The starting design is a nanobody modelled against the ATP-binding protein of a bacterial ABC transporter, which it meets with all three CDR loops and part of its framework. Every structure here is computed, and every effect comes from a model's rating of the interface rather than from a measurement.

Target: MKIGETPVEPAVVVDDLVVTRGKGKARKEILHGISCELPTGSITGLLGSSGCGKTTLIRTVVGAQRITSGSVRVLGEPAGTPRLRRLVSYTSQNLSIYPDISVADNVTYFARLAGAGSSSVAEAIETVGLDEQRNQLVSTLSGGQASRTSLACALVGKPQLLVLDEPTVGLDPLTRESLWTTFRNLANRGVTLLVSSHVMDEARHCDSVLLMRDGEFLAHEPIAHLQERTRTTNAEDAFLALVKQQDHEEANR

Starting nanobody: QVQLQQSGGGLVQAGGSLRLSCAASGRIRRNAEMGWFRQAPGKEREFVGGIYWRFGDATYADSVRGRFTISRDDAKATVYLQMNSLKPEDTAVYYCATTRIDSSFRLSPYSLIWGQGTQVTVSS

Predicted structure:
């Protein structure tokens, strides 16, 4: 580990972020003063159970969630700043692509929204491995091909930050592995990725994992380091070890 | 802004022991790593060991594993480095550090808060 070199600027900076929802007595704090930094050109896996705050965090990063206190900066700007619209792409688990037109037509539509030309469309389709399906209607695609179409639409504007919400859910093992190879290639080109998942084994594809539980972070580090310090041999056991430590800490309060 | 104040150190014979302390003057991040680096003359500063503040679990460089132990006192916001079976090659300036964010030293090696340094000299 080298010390004293000029710091690499992180793509995302979250500082003491608090988010509440609801009004009056129904008001509930969802994020409990969390802090993290996402290194530029890295893949960060956002892991945790349903309802732990992952989607709320994602929404703050993409500028779709009002914060209560703290700050979220993206690519040197406050999250939600209009300039970020062309630099940050987000895909949800529910695909937002048009089933009654072709793959190429979908990607072209999103290219026009991003101010990108036809060469960017071809490149995005090639990147996700859909060259043979470019003229096929999305309605006739497999779930994996539809997901790749959505990814191509997110890529065509050449974002610097790509936020992916459960992008591998429901996919067969070969398709899942191919998507992770694509994500790695994007990161190697300098794209920063935040990838949410409930599948702990996918941690092995990430440069680091950001583990969430009940609106808090339990860890932010490479999975191998977490496994070492928890004395476990897989990501699920490492996560469970941290959950047990948290439960023990709370019981002794 | 957190500030780190170190104490301890000094001259000791090979095989001896020393204990270093590092006290923080402010809030330590919930999931921050806090610990120790060292720098021998003419060498780069290297990781010695770190403890995760929230849960107290520790990791160590291979060169010190089994000889050095890191512990903490949550109430005093203080970490300790117990150095046993000291060798002349352990001679260095020891620096306490903590991460500025909820992360490990491995993710934030260039974004650390540093103590002032403490000389440890091990005579043969």
């Amino acid at each position: 580990m080298k010390i004293g070199e000029t710091p690499v600027e992180p793509a995302v900076v979250v500082d003491d972020l608090v988010v509440t929802r609801g009004k009056g007595k129904a008001r509930k704090e969802i994020l409990h003063g969390i802090s993290c930094e996402l290194p530029t050109g890295s893949i960060t896996g956002l892991l945790g159970s349903s309802g732990c705050g992952k989607t709320t965090l994602i929404r703050t990063v993409v500028g779709a969630q009002r914060i209560t206190s703290g700050s979220v900066r993206v690519l040197g700007e406050p999250a939600g700043t209009p300039r970020l619209r062309r630099l940050v792409s987000y895909t949800s688990q529910n695909l937002s692509i048009y089933p009654d037109i072709s793959v190429a037509d979908n990607v072209t539509y999103f290219a026009r929204l991003a101010g990108a030309g036809s060469s960017s469309v071809a490149e995005a389709i090639e990147t996700v491995g859909l060259d043979e399906q470019r003229n096929q209607l999305v309605s006739t695609l497999s779930g994996g091909q539809a997901s790749r179409t959505s990814l191509a639409c997110a890529l065509v504007g050449k974002p610097q930050l790509l936020v992916l919400d459960e992008p591998t859910v429901g996919l067969d093992p070969l398709t899942r592995e191919s998507l992770w190879t694509t994500f790695r290639n994007l990161a190697n080109r300098g794209v920063t990725l935040l990838v949410s998942s409930h599948v702990m084994d996918e941690a092995r594809h990430c440069d680091s994992v950001l583990l969430m539980r009940d609106g808090e972070f339990l860890a932010h580090e490479p999975i191998a380091h977490l496994q070492e310090r928890t004395r476990t041999t897989n990501a699920e056991d490492a996560f469970l070890a941290l959950v047990k430590q948290q439960d023990h800490e709370e019981a002794n309060r | 802004q957190v500030q780190l104040q170190q104490s301890g150190g000094g001259l000791v014979q090979a095989g001896g022991s020393l204990r270093l302390s590092c006290a923080a003057s402010g809030r330590i991040r919930r999931n921050a790593e806090m610990g120790w680096f060292r720098q021998a003359p003419g060498k780069e500063r290297e990781f010695v060991g770190g403890i995760y503040w929230r849960f107290g679990d520790a990791t160590y460089a291979d060169s010190v594993r089994g000889r050095f132990t890191i512990s903490r006192d949550d109430a005093k916001a203080t970490v300790y480095l117990q150095m046993n079976s000291l060798k002349p090659e352990d001679t260095a300036v020891y620096y306490c550090a903590t991460t500025r964010i909820d992360s490990s030293f491995r993710l934030s090696p260039y974004s650390l808060i540093w103590g002032q340094g403490t000389q440890v000299t091990v005579s043969s």

Residues are numbered sequentially along each chain, not by an antibody scheme. Arginines in CDR1 pair with the target's Asp15, Asp16 and Glu216, while CDR2 lies against the helices carrying His225, Arg229 and Leu242. CDR3 covers the target's strands around Glu37 and His220, and the framework rests on its Ile3.

What happens on mutating CDR2's tyrosine 52 to histidine? The tyrosine lies against the target's Glu221, His225 and Arg229, and hydrogen bonds to His225.

Prediction: The variant ranks better and becomes the parent, the design on which the next step builds. His52 touches Arg229 and hydrogen bonds to it, while the binder's Asp57 and Thr59 reach the target's Gln245 and Glu228, respectively. The smaller ring may let its neighbours settle closer.

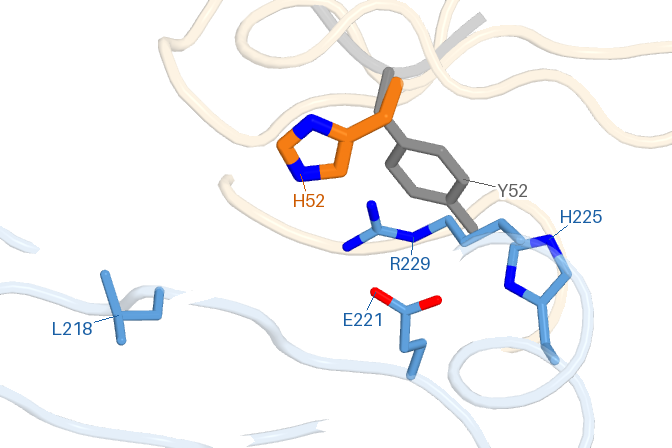
Tyrosine 52 to histidine near Glu221, His225 and Arg229, with the old side chain gray, the new one orange and target residues blue. In every panel, a dashed line is a polar contact in that particular model; a bond that most other predictions lack is treated as absent in the text.

In CDR3, how about leucine 107 to histidine? The leucine sits among the target's Ser208, His220, Glu221 and Pro222.

Prediction: Predicted affinity falls sharply, so leucine stays. The nanobody can no longer be placed with confidence, perhaps because a polar ring fits poorly where an aliphatic side chain sat.

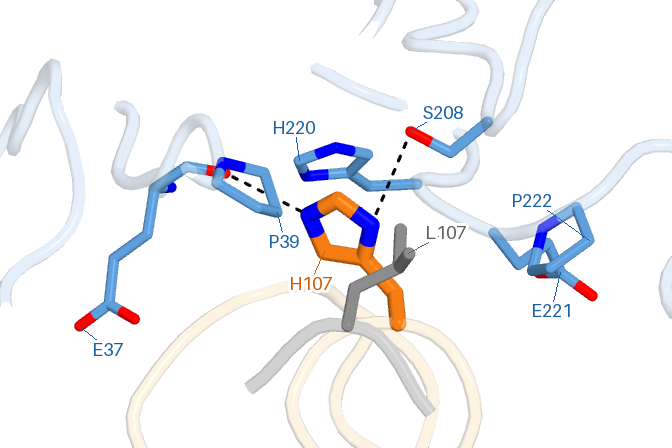
Leucine 107 to histidine, with the target's Ser208, His220, Glu221 and Pro222.

What does changing leucine 112 to glycine do? This CDR3 residue has no lasting contact with the target.

Prediction: The design ranks far worse and is dropped. Glycine makes no steady contact either, but the nanobody adopts a different pose. The leucine may support the loop's shape, which a flexible glycine could loosen.

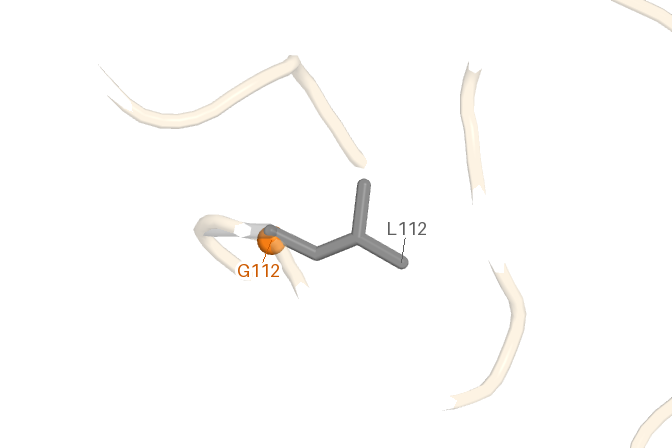
Leucine 112 to glycine, with the parent laid onto the variant's pose and no target residue near enough to draw.

What follows from mutating CDR1's asparagine 31 to isoleucine? The asparagine hydrogen bonds to the backbone of the target's Phe217.

Prediction: This is expected to reduce affinity greatly, and asparagine is kept. No reliable pose emerges. An isoleucine side chain cannot form that hydrogen bond, which may anchor the loop.

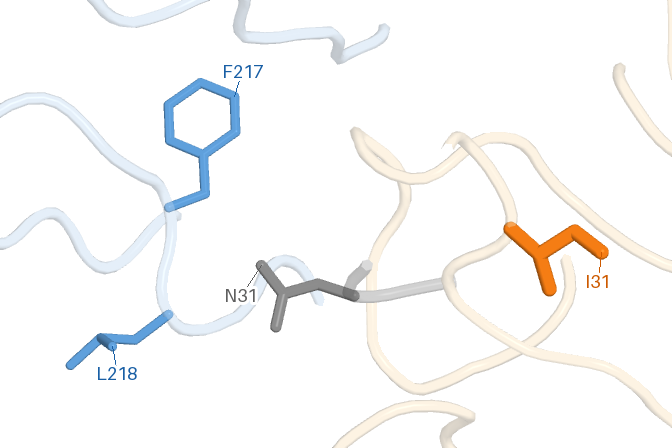
Asparagine 31 to isoleucine, laid onto the parent's pose beside the target's Phe217 and Leu218.

How does aspartate 57 to tryptophan fare in CDR2? The aspartate forms a salt bridge with the target's Arg229 and a hydrogen bond with Gln245.

Prediction: It ranks far worse, leaving the parent in place. Tryptophan spreads over Arg229, Thr230, Ala241, Leu242 and Gln245, but both polar links vanish, and the binder's Arg54 stops leaning on the target's Glu249. Extra surface apparently cannot replace the matched charge.

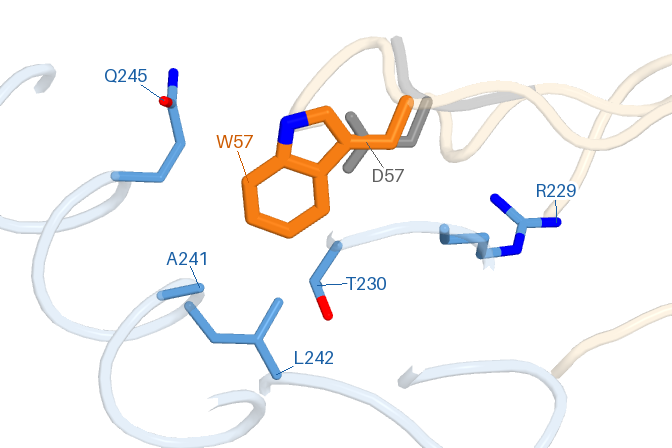
Aspartate 57 to tryptophan among the target's Arg229, Thr230, Ala241, Leu242 and Gln245.

What about isoleucine 101 to tyrosine? In CDR3, the isoleucine rests on the target's Cys36 and Glu37.

Prediction: Predicted affinity rises, and Tyr101 joins the parent. It keeps both contacts and extends to Val13 and Asp15. The binder's Arg27 and Arg29 also gain salt bridges to Asp16 and Asp15, and its Asp102 meets the target's Ser35. The broad ring probably spans these strands more fully.

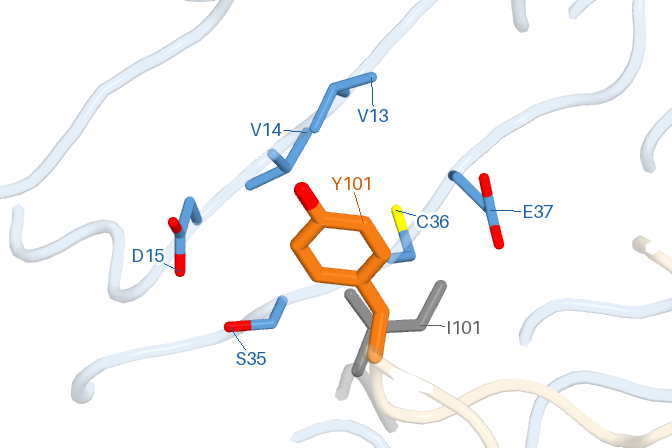
Isoleucine 101 to tyrosine beside the target's Val13, Asp15, Cys36 and Glu37.

Next door, what comes of aspartate 102 to tyrosine? The aspartate now touches the target's Ser35.

Prediction: A steep fall in predicted affinity rules this mutation out. With no dependable pose, the cause is uncertain, though added bulk or lost charge could disturb CDR3.

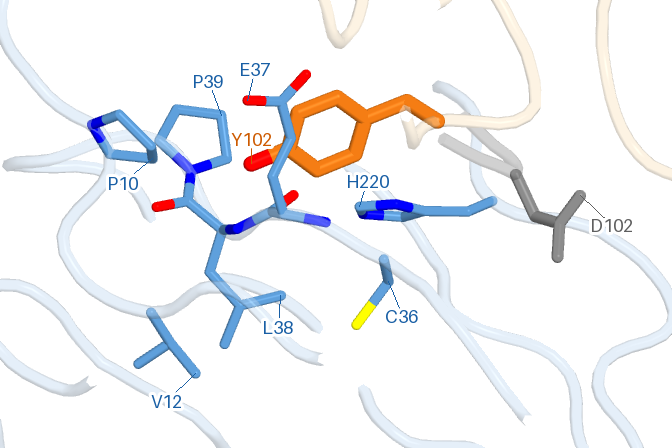
Aspartate 102 to tyrosine, laid onto the parent's pose near the target's Cys36, Glu37 and His220.

What is the effect of arginine 30 to serine in CDR1? In this parent, the arginine pairs with the target's Glu249 but also lies near the positively charged Arg253.

Prediction: The variant ranks worse, and arginine remains. Serine holds no steady contact, although the binder's Asn31 picks up the target's Leu218. The salt bridge seems to be worth more than any relief from repulsion.

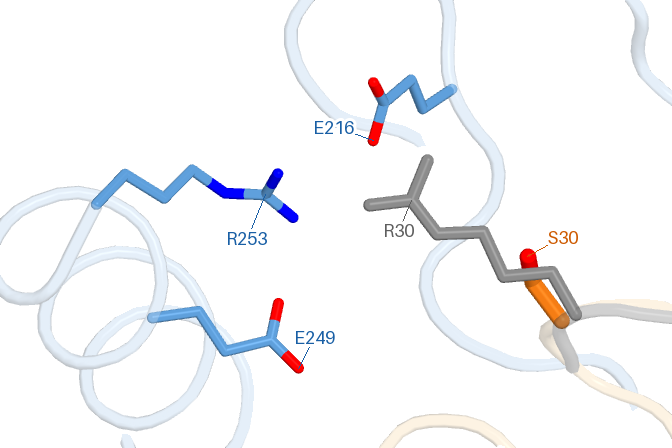
Arginine 30 to serine, with the target's Glu216, Glu249 and Arg253.

And glutamate 33 to leucine, in the same loop? The glutamate only grazes the target's His225.

Prediction: The mutation is expected to reduce affinity substantially and is discarded. The complex has no trustworthy pose. So faint a contact does not explain this, and the glutamate may instead matter to the nanobody's own structure.

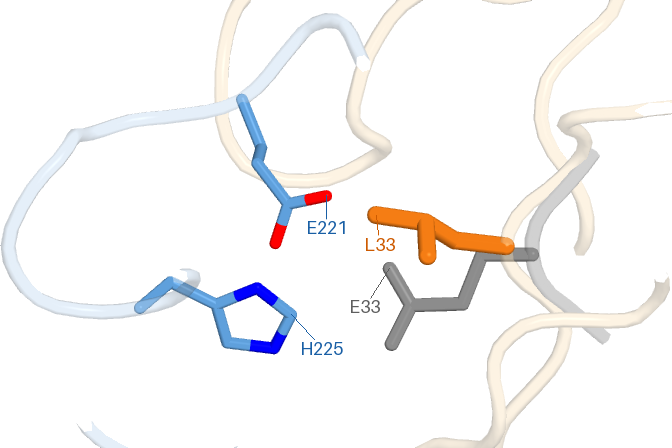
Glutamate 33 to leucine near the target's Glu221 and His225.

What if the binder reverts from histidine 52 to tyrosine? The histidine currently leans on the target's Arg229.

Prediction: The reversal ranks worse, so His52 stays. Tyrosine recovers its original contacts, but the binder's Thr59 loses its hold on the target's His225 and Glu228. As the first step suggests, the smaller ring may help by giving Thr59 access to the helix.

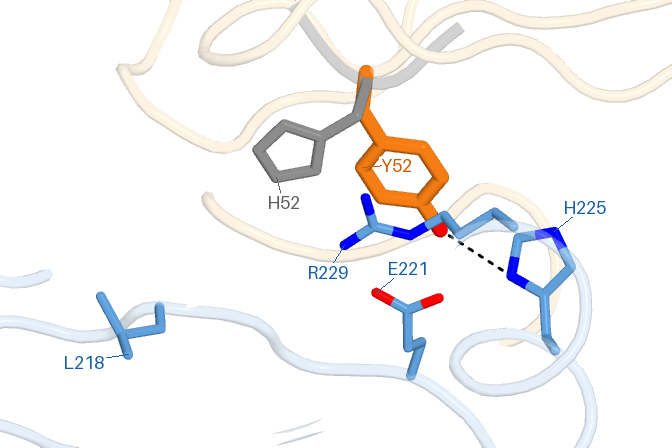
Histidine 52 to tyrosine beside the target's Glu221, His225 and Arg229.

How does CDR3 respond to serine 103 to glycine? The serine sits against the target's His220 and hydrogen bonds to it.

Prediction: This step is expected to enhance affinity and is carried forward. Yet glycine hardly reaches His220, the binder's Leu107 leaves the target's Ser208 and Pro222, and its Ser108 loses a hydrogen bond to Glu37. The contacts do not explain the gain, though glycine might permit a more comfortable backbone turn.

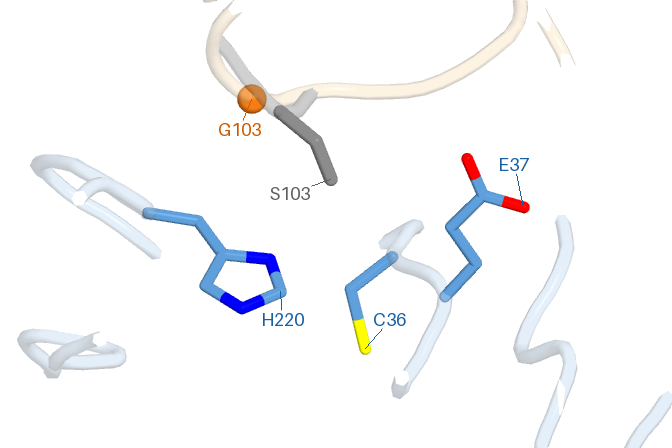
Serine 103 to glycine, with the target's Cys36, Glu37 and His220.

What does the binder make of aspartate 102 to glutamine? The aspartate still rests on the target's Ser35.

Prediction: Predicted affinity falls, and aspartate is retained. Glutamine only brushes Ser35. Some contacts appear elsewhere, but the binder's Phe55, Thr59 and Arg65 lose links to the target's Gln246, His225 and Glu228, respectively. Both replacements tried here are larger and uncharged, so aspartate's size or charge may matter.

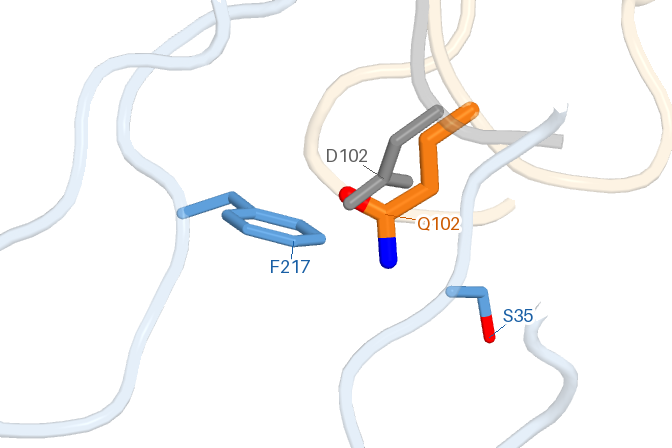
Aspartate 102 to glutamine near the target's Ser35 and Phe217.

Further along CDR3, what about serine 111 to lysine? The serine hydrogen bonds to the target's Glu37.

Prediction: The ranking is about the same, and the parent stands. Lysine instead touches the target's Pro7 and forms a salt bridge with Glu9, plausibly an even trade of polar contacts.

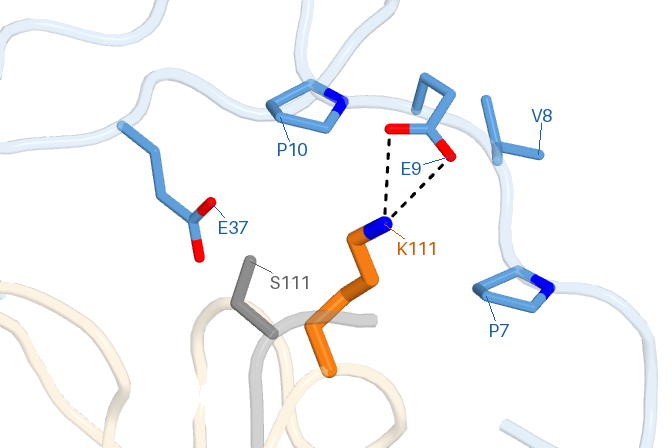
Serine 111 to lysine, with the target's Pro7, Glu9 and Glu37.

What happens with proline 109 to glutamate? This CDR3 proline has no consistent target contact in the parent.

Prediction: Expected affinity holds roughly level, so proline stays. Glutamate lies against the target's Met1 and Ile3, and the framework's Arg45 also meets Ile3. Contacts with a possibly mobile chain end may count for little.

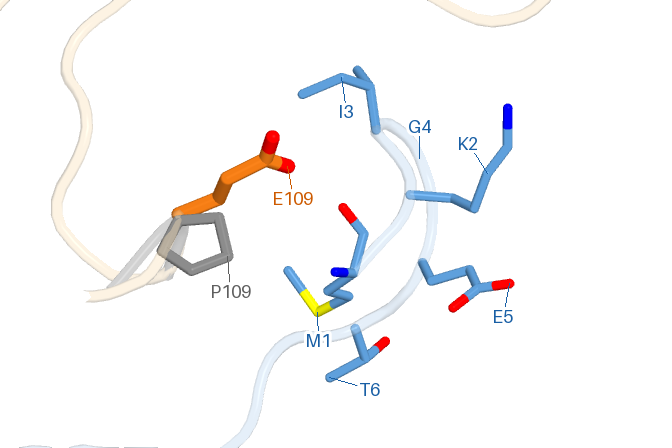
Proline 109 to glutamate beside the target's Met1 through Thr6.

How does the neighbouring mutation, tyrosine 110 to aspartate, compare? The tyrosine covers the target's Pro7, Glu9 and Pro10, with a hydrogen bond to Glu9.

Prediction: It ranks about even with the parent and is not adopted. Aspartate keeps only Pro7, while the binder's Ser108 and Trp114 regain the target's Glu37 and Ile3. Either those gains compensate or the ring contributes little.

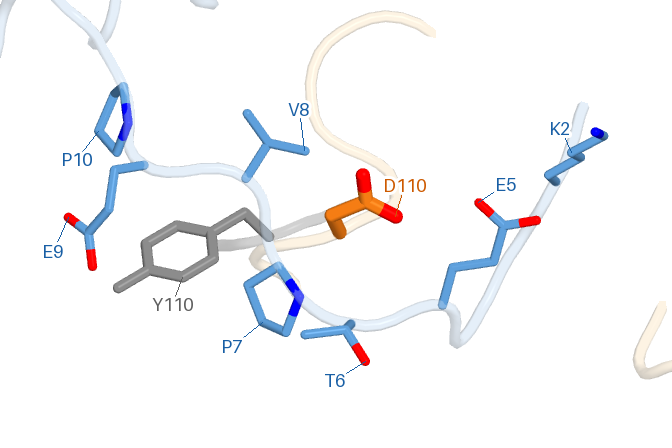
Tyrosine 110 to aspartate near the target's Pro7, Glu9 and Pro10.

And tyrosine 110 to asparagine, starting from those same contacts with the target's Pro7, Glu9 and Pro10?

Prediction: Again predicted affinity is essentially unchanged, and tyrosine remains. Asparagine touches just Pro7, and the binder's Ser108 bonds to Glu37. Charged and neutral replacements behave alike, which suggests a tolerant position.

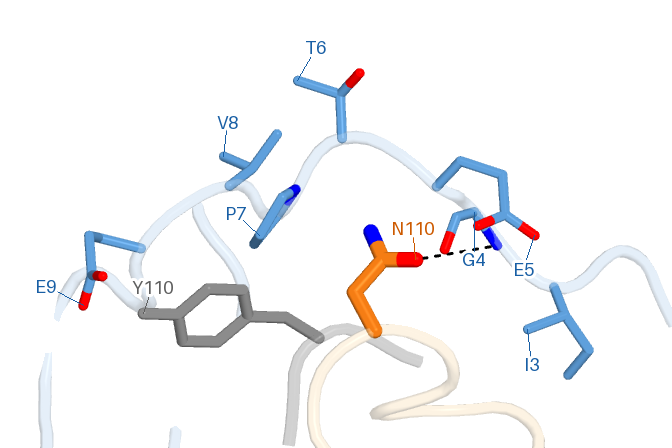
Tyrosine 110 to asparagine alongside the target's Ile3 through Glu9.

What results from leucine 107 to valine? By now this CDR3 leucine contacts the target's His220 and Glu221.

Prediction: The variant ranks better and becomes the parent. Valine keeps both contacts and adds the target's Pro39, while the binder's Ser108 engages Glu37 and its Trp114 meets Ile3. Given the histidine result, a compact nonpolar side chain seems to suit this spot.

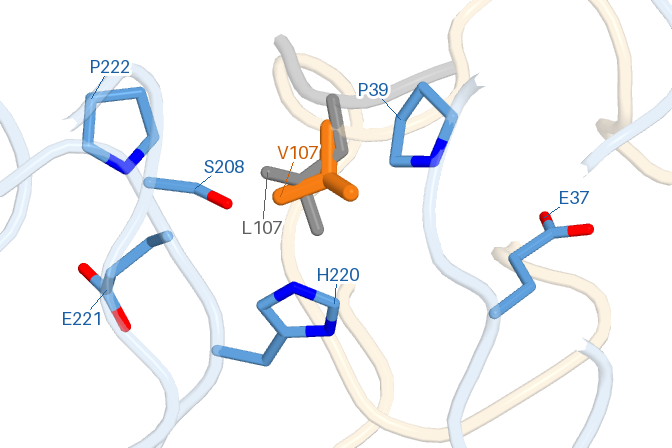
Leucine 107 to valine among the target's Glu37, Pro39, His220 and Glu221.

That design is the best overall. It carries His52, Tyr101, Gly103 and Val107, ranks far better than the start, and has a confidently predicted interface.

Final nanobody: QVQLQQSGGGLVQAGGSLRLSCAASGRIRRNAEMGWFRQAPGKEREFVGGIHWRFGDATYADSVRGRFTISRDDAKATVYLQMNSLKPEDTAVYYCATTRYDGSFRVSPYSLIWGQGTQVTVSS

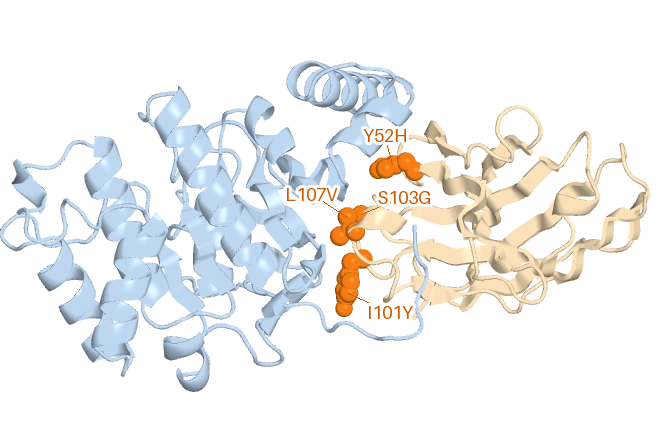
The whole final complex, with the target pale blue, the binder pale orange and the side chains that differ from the start as orange spheres.

Along the target's strands, the predictions favor a binder with a broad aromatic side chain at 101, reaching across Val13, Asp15, Cys36 and Glu37. They also favor glycine at 103 and a small aliphatic residue at 107, beside the target's Pro39 and His220. At the helices, they prefer histidine to tyrosine at binder position 52, with aspartate at 57 to pair with the target's Arg229. In CDR1, they favor Asn31 for its bond to the backbone of the target's Phe217, and Arg30 for the nearby glutamates.

The changes to avoid, by these predictions, are hydrophobic replacements for the binder's Asn31, Glu33 or Asp57, larger neutral residues at 102, histidine at 107 and glycine at 112. Some of those positions scarcely meet the target, so little contact does not make a residue safe to change. Binder positions 109 to 111, which face the target's N-terminal stretch, appear the most forgiving.